# Designing a minibinder against Streptomyces RapZ

The target was the RNase adapter RapZ from Streptomyces, in a sequence that may represent a single domain.

Target sequence: MRPAPSTTGSARSPTPATKTPDKHPAHTSPVRSTSKERLVRVHITSFGHLHGPRPQDADITLDLRPFRDPHFDPALRELTARDRRVIKTVLTTPGIRELIAATVAQARAYAAAPAARERTLHIAVGCSGGRHRAGVTAHVLGRRLRRRGHTVTVVDRDLHRPVVDRPAPR

The site was a helical surface rich in positive charge, formed by Arg84, Ile87, Lys88, Arg97, Ala101, Val140, Arg143, Arg144, Arg147 and Arg148. The binder was a 65-residue protein with three helices.

Starting binder: HFTPAERREAYEEISEKLSEYEESGEALSADNYEEFLDQVEIVFEGSDDPDKAELLARIEALAAR

Helix 2 of the binder made most of the initial contacts, with others coming from Phe2, Glu13 in helix 1 and Glu45 in a loop. Each design was made from the best one so far, called the parent, and compared with it. Substitutions always refer to the binder. All structures and binding effects here were computed, and none is an experimental finding.

## The charged face of helix 2

The first design carried E35D, shortening a glutamate that packed against the target's Arg97 and formed a salt bridge with it. Predicted affinity stood below the parent's. Asp35 kept those contacts and added a bridge to Arg144, while the binder shifted and its Glu34 reached Arg148. The contacts did not explain the loss, a reminder that more salt bridges need not mean a better design.

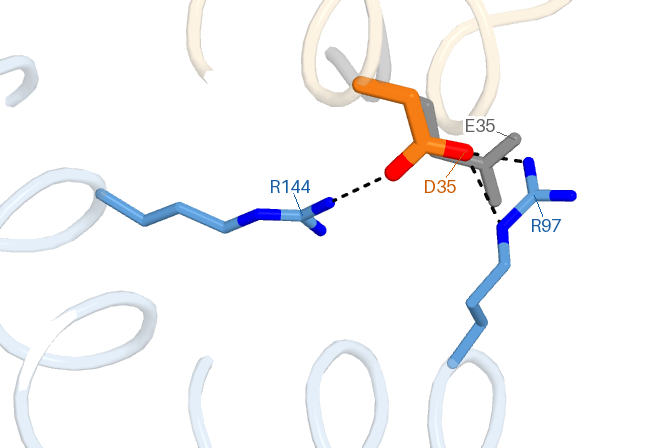
E35D beside the target's Arg97 and Arg144, with the old side chain in gray, the new one in orange and target residues in blue. The close-ups each come from a single predicted structure, whose polar contacts are dashed; the text follows the consensus of the predictions, so the two can differ.

E41F replaced a glutamate that lay against the target's Arg147 and paired with its charge. This variant gave a large loss of predicted affinity, and the binder could not be placed with confidence. An aromatic ring can stack on arginine, but here it probably could not make up for the missing carboxylate.

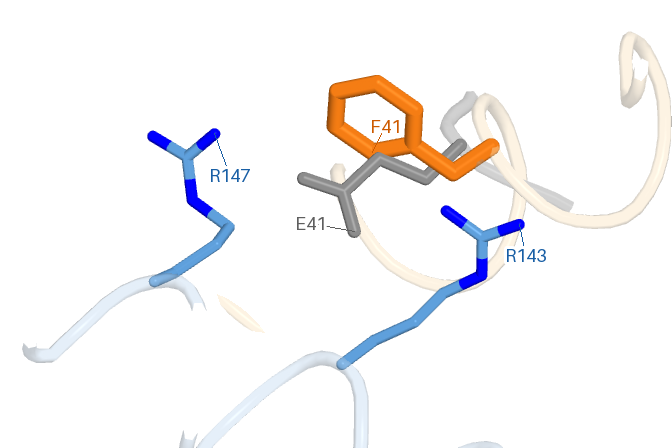
E41F with the target's Arg143 and Arg147.

The next design combined F2V, Q39R, R58E and A63R. Phe2 rested on the target's Arg84, and the other three had no consistent contact. Following these substitutions, the binder was expected to bind far less tightly, and no reliable complex emerged. A smaller side chain at position 2 or added arginines facing a positive target could have contributed, but the effects could not be separated.

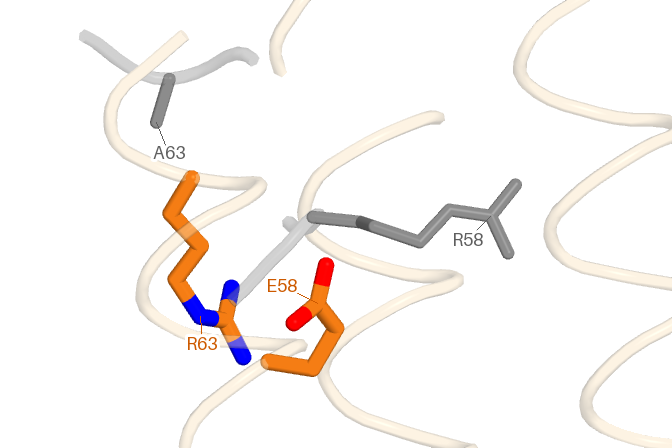
A63R and R58E, with the variant laid onto the parent's pose and no target residue near enough to draw.

Q39I changed only Gln39, a helix 2 residue without a stable partner on the target. With it, the modelled association seemed to deteriorate sharply, leaving no dependable pose. No lost contact accounted for this. A stiff, β-branched side chain may have fitted poorly so close to the interface.

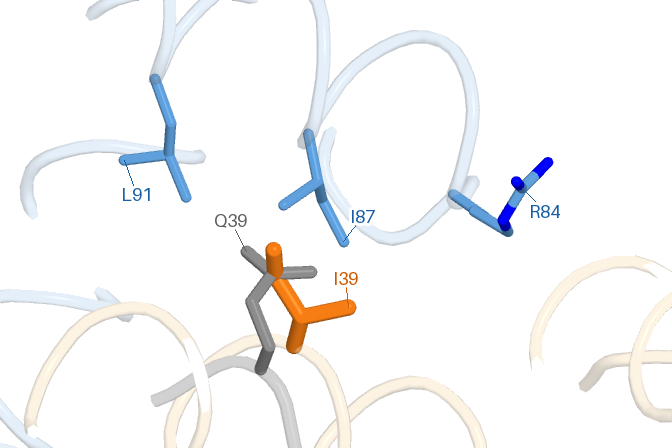
Q39I with the target's Arg84, Ile87 and Leu91.

D31Y, E34D, L37S and Q39T were made together in helix 2. Glu34 formed a salt bridge and a backbone hydrogen bond with the target's Arg147, Leu37 packed on that arginine, and Asp31 and Gln39 had no lasting contacts. Predicted affinity fell far below the parent's, and the binding position became uncertain. Serine may have removed useful packing, and threonine again put a β-branch at position 39, though neither was tested alone.

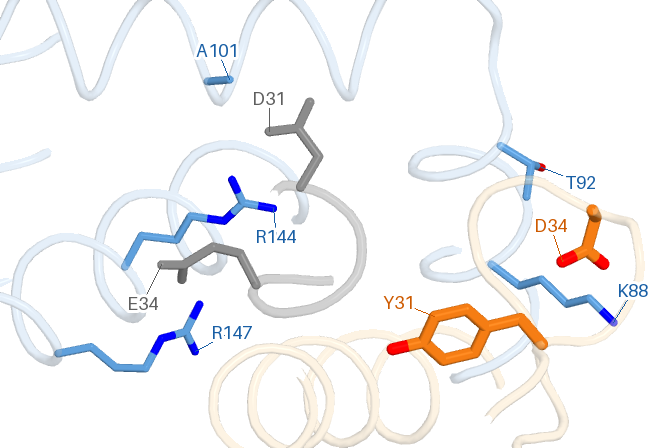
D31Y and E34D, laid onto the parent's pose near the target's Lys88, Thr92, Ala101, Arg144 and Arg147.

## The N-terminal loop and the ends of helix 2

F2Y was paired with E35D, altering the ring that lay on the target's Arg84 and the acid that bridged to Arg97. Predicted affinity was roughly at parity, so the parent was kept. In a shifted pose, Tyr2 still packed on Arg84, while Asp35 exchanged Arg97 for Arg144. Since E35D alone had been unfavorable, tyrosine may have offset its cost, although the contacts did not show how.

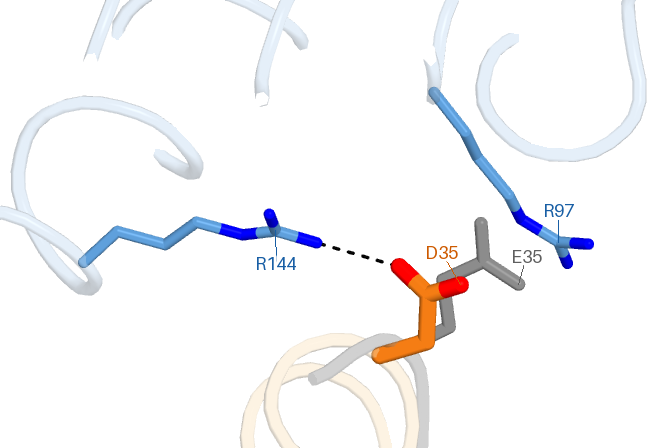
E35D with the target's Arg97 and Arg144.

Another design brought together A10P, E34D, E45K and E60R. On the target, Ala10 grazed Arg84, Glu34 engaged Arg147 and Glu45 bridged to Arg143; Glu60 had no regular partner. The binder was then predicted to bind much less tightly and had no trustworthy pose. Proline could have disrupted helix 1, and Lys45 would have set a positive charge against Arg143. Either was plausible, but neither was isolated.

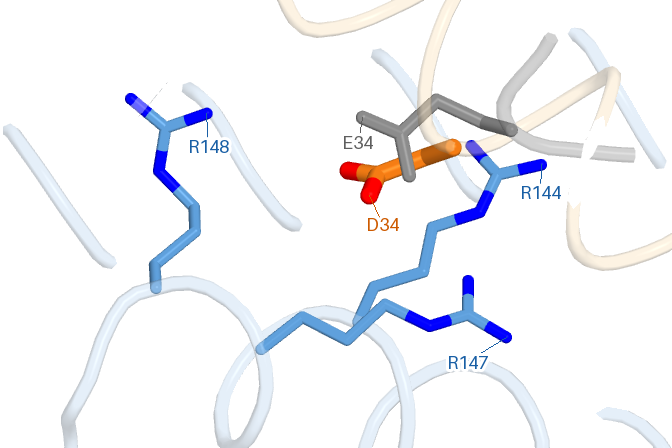
E34D with the target's Arg144, Arg147 and Arg148.

F2W and I42Y enlarged two hydrophobic residues: Phe2, on the target's Arg84, and Ile42, on Ile87 and Arg143. The computed association seemed to weaken, and the binder adopted a different pose. Trp2 stayed on Arg84. Tyr42 packed on Arg84 and Ile87 and hydrogen-bonded to the Arg84 backbone, but no longer met Arg143. The larger rings may have been too bulky for the original arrangement.

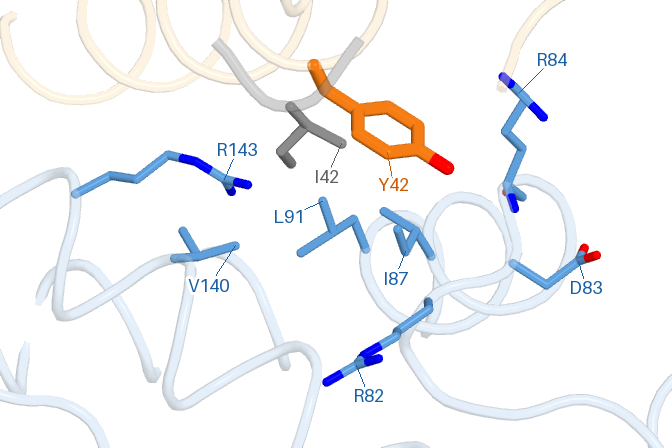
I42Y among target residues including Arg84, Ile87, Val140 and Arg143.

D31Q and N32Q changed neighboring helix 2 residues, neither of which touched the target consistently. Predicted affinity rose above the parent's, and this design became the new parent. Gln31 made a hydrogen bond to the backbone of the target's Arg97, while Gln32 remained unengaged. Glutamine's longer reach and its ability to donate hydrogen bonds offered a likely reason, although a contribution from Gln32, such as steadying the helix, could not be excluded.

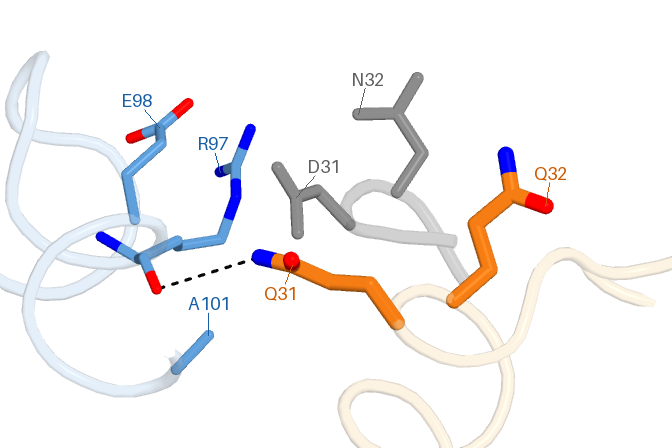
D31Q and N32Q near the target's Arg97, Glu98 and Ala101.

## The Ile87 patch and the neighboring arginines

E13Q and I42M came next. Glu13 formed salt bridges with the target's Arg84 and Lys88, and Ile42 sat against Ile87 and Arg143. The variant showed a loss of predicted affinity. In a shifted pose, Met42 kept the same partners, but Gln13 held only a hydrogen bond to Arg84. Losing the charge seemed the likelier cause, though methionine's flexibility might also have mattered.

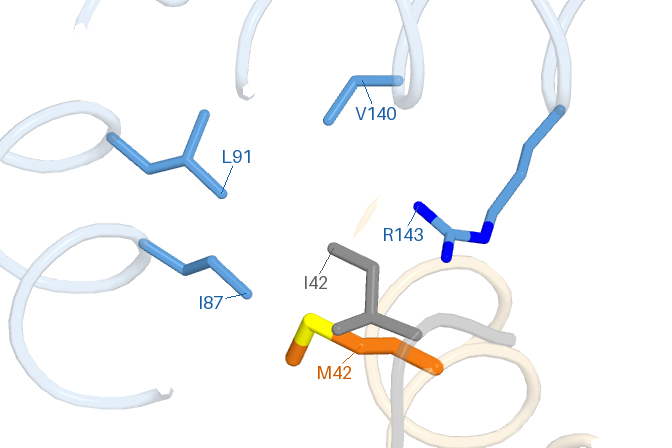
I42M with the target's Ile87, Leu91, Val140 and Arg143.

L37P, D38L, I42A and V43A rewrote much of helix 2. Leu37 packed on the target's Arg147, Asp38 bridged to Arg144 and Arg147, Ile42 met Ile87 and Arg143, and Val43 brushed Arg84. Following these changes, weaker binding was predicted. The binder docked differently, with Pro37 on Arg143, Leu38 on Ile87, His139 and Val140, Ala42 on Arg82, and Ala43 free. The new packing apparently did not compensate for losing a central acid and putting proline in the helix.

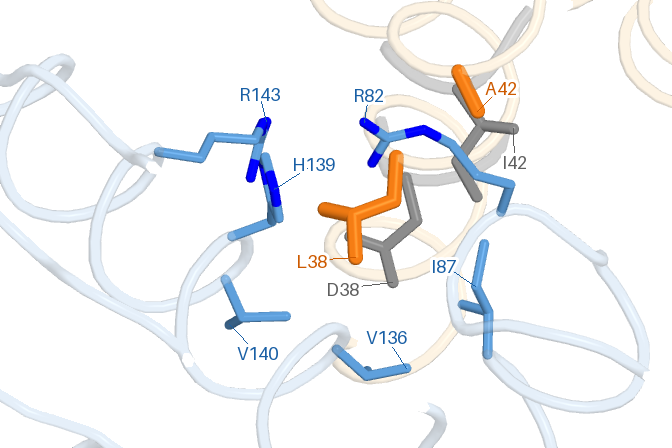
D38L and I42A, with the parent laid onto the new pose near target residues including Arg82, Ile87, His139 and Val140.

E34D, E35D, Q39G and V43T were then combined. Glu34 packed on the target's Arg144 and bridged to Arg147, and Glu35 engaged Arg97. Gln39 lightly touched Arg84 and Leu91, and Val43 lightly touched Arg84. The modelled association seemed to improve, and all four substitutions were carried forward.

Asp34 kept its predecessor's contacts, and Asp35 packed on Arg97 while bridging to Arg144. Gly39 and Thr43 had no persistent contacts, and a shift brought the binder's Phe2 against Ile87. Shorter side chains may have let the helix settle more snugly. Both aspartates had appeared in poorer designs, so any benefit probably depended on their surroundings.

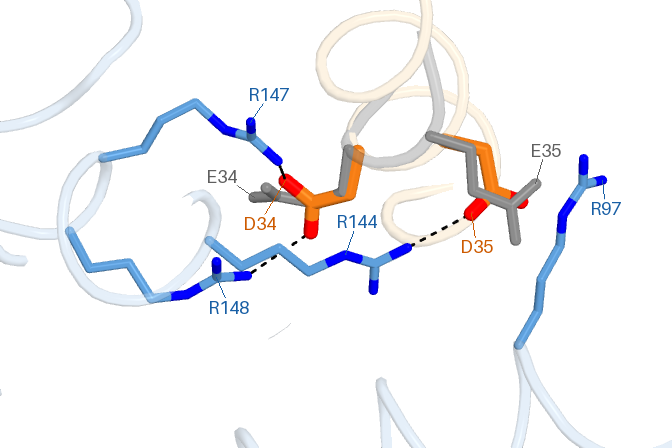
E34D and E35D with the target's Arg97, Arg144, Arg147 and Arg148.

E41I returned to the glutamate that packed and paired with the target's Arg147. Predicted affinity stood far below the parent's, with no convincing placement of the binder. Aromatic and aliphatic replacements had now fared alike as single substitutions, suggesting that this position needed its negative charge.

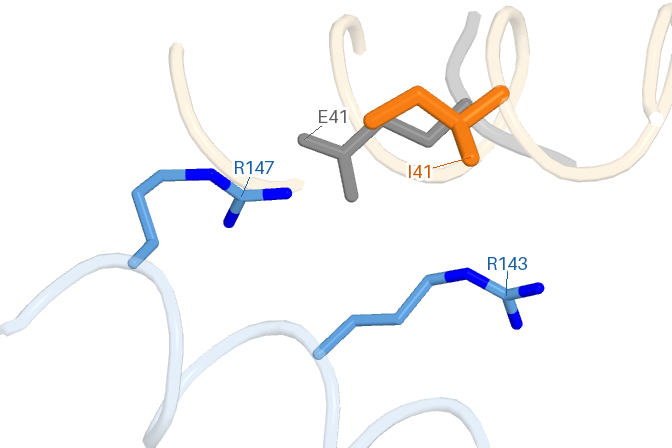
E41I with the target's Arg143 and Arg147.

D35L, G39E, E60R and A63R spanned helices 2 and 3. Asp35 contacted the target's Arg97 and Arg144, Ala63 skimmed His24, and Gly39 and Glu60 had no steady partners. The result was a large predicted loss of affinity and an unresolved pose. Removing the Asp35 salt bridge, crowding position 39 and adding positive charge were all possible causes.

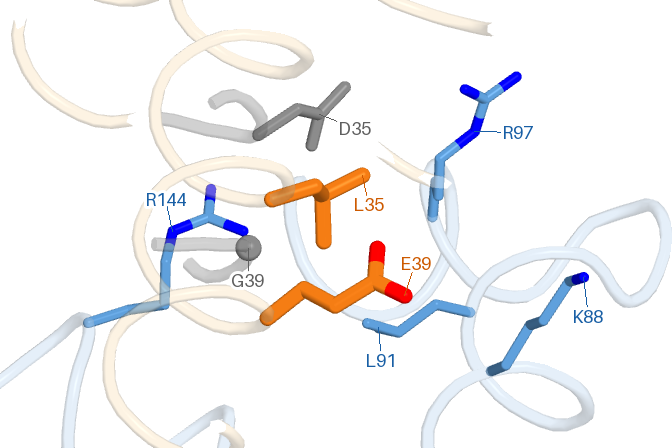
D35L and G39E near the target's Lys88, Leu91, Arg97 and Arg144.

## Helix 1 and the start of helix 2

E6L and A10F made helix 1 more hydrophobic. Glu6 packed on the target's Arg84, close to the like-charged Asp83, and Ala10 only just reached Arg84. Following the pair, the binder was expected to bind far less tightly. Phe10 packed on Arg84, but Leu6 hardly touched it, and the binder's Asp34 lost its packing on Arg144 as the pose shifted. The new ring may have displaced the binder, outweighing any relief of repulsion from Asp83.

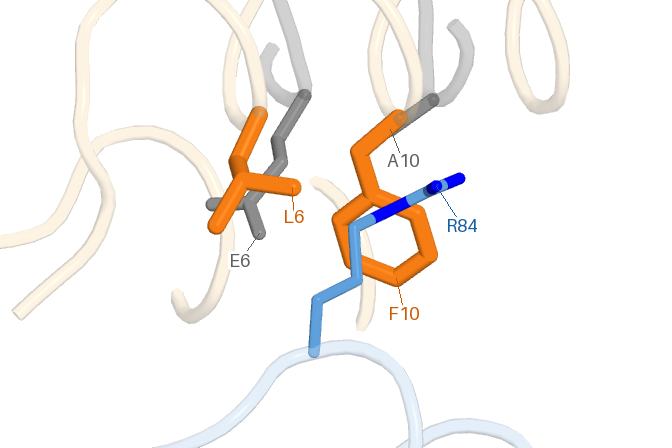
A10F and E6L beside the target's Arg84.

Y33L replaced a helix 2 tyrosine that made only glancing contact with the target's Ser29 and Pro30. With it, the computed association seemed to strengthen, and this design became the parent. Leu33 had no consistent target contact, but the pose shifted and the binder's Asp34 gained a salt bridge to Arg144. The benefit was probably indirect, with the smaller residue allowing its neighbor a better position.

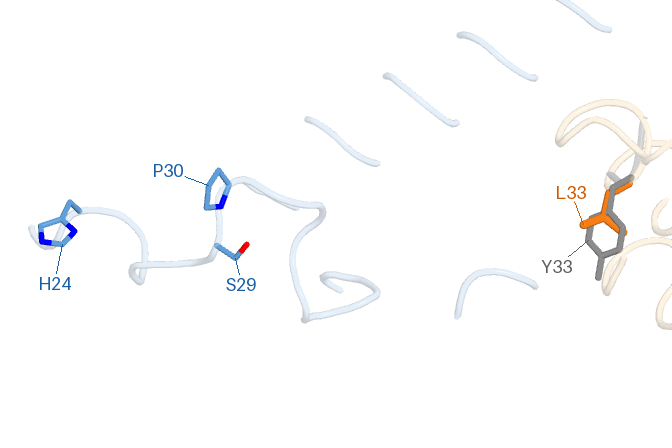
Y33L with the target's His24, Ser29 and Pro30.

E6G, D34E, D35T and L37V were introduced together. On the target, Glu6 packed on Arg84, Asp34 bridged to Arg144, Arg147 and Arg148, Asp35 bridged to Arg97 and Arg144, and Leu37 packed on Arg147. Predicted affinity dropped far below the parent's, and no pose was well supported. Threonine removed a carboxylate, and glycine, threonine and valine all favor helices less than leucine or glutamate, but no single cause could be assigned.

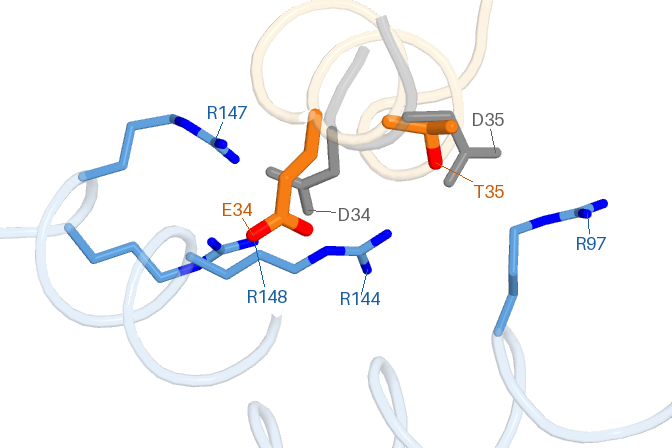
D34E and D35T, laid onto the parent's pose beside the target's Arg97, Arg144, Arg147 and Arg148.

E20K reversed the charge of a helix 1 residue that had no regular target contact. Predicted affinity was about level, and the parent was retained. The pose shifted, but Lys20 also stayed clear of the target, suggesting that charge mattered little this far from the site.

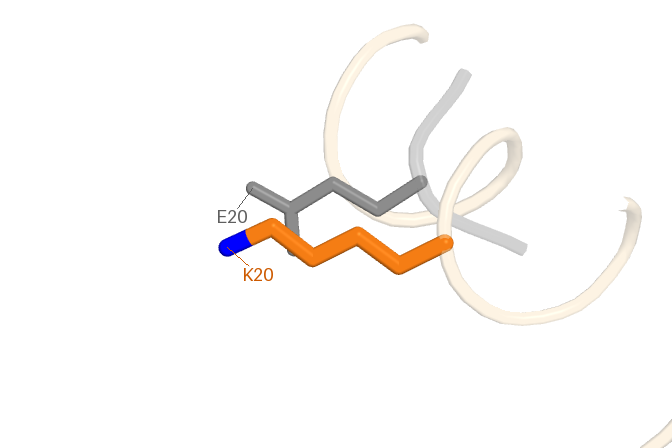
E20K, with no target residue near enough to draw.

E13Y and Q31V replaced two polar contacts. Glu13 bridged to the target's Arg84 and Lys88, while Gln31 hydrogen-bonded to the Arg97 backbone and to Arg144. The binder was then predicted to bind less tightly. It took a different pose, with Tyr13 on Thr28 and Val31 scarcely reaching Arg143. Losing both sets of polar interactions probably freed it from its earlier position.

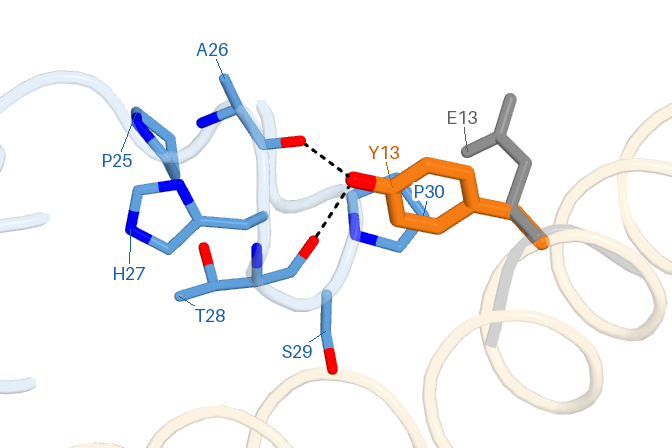
E13Y, with the parent laid onto the new pose beside the target's Pro25 through Pro30.

## The interface as a whole

The best design was the one produced by Y33L, which also carried D31Q, N32Q, E34D, E35D, Q39G and V43T. Its predicted binding was far better than the starting design's, and its interface was modelled with confidence.

Final binder: HFTPAERREAYEEISEKLSEYEESGEALSAQQLDDFLDGVEITFEGSDDPDKAELLARIEALAAR

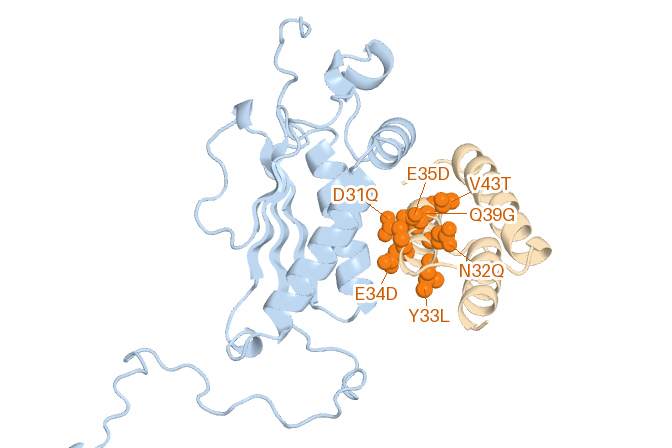
The final complex, with the target in pale blue, the binder in pale orange and side chains that differ from the start as orange spheres.

The predictions favored an acidic helix 2 laid against the target's arginines. Asp34 met Arg144, Arg147 and Arg148, Asp35 met Arg97 and Arg144, and Asp38 met Arg144 and Arg147. Glu41 paired with Arg147, with the clearest evidence that a carboxylate was needed, and Glu45 extended the row to Arg143. In helix 1, Glu9 bridged to Arg84, and Glu13 to Arg84 and Lys88.

Around these charges, the predictions favored a hydrogen-bonding glutamine at binder position 31, moderately sized aliphatic residues at 37 and 42, and phenylalanine or perhaps tyrosine at 2, which packed on Arg84 alongside Glu6. They also favored leucine over tyrosine at 33, and accommodated glycine at 39 where isoleucine fared badly.

The changes to avoid, by these predictions, were replacing interface acids with neutral or positive residues and, on evidence from combined substitutions only, adding bulky rings near the target's Arg84 and Ile87 or prolines within the binder's helices.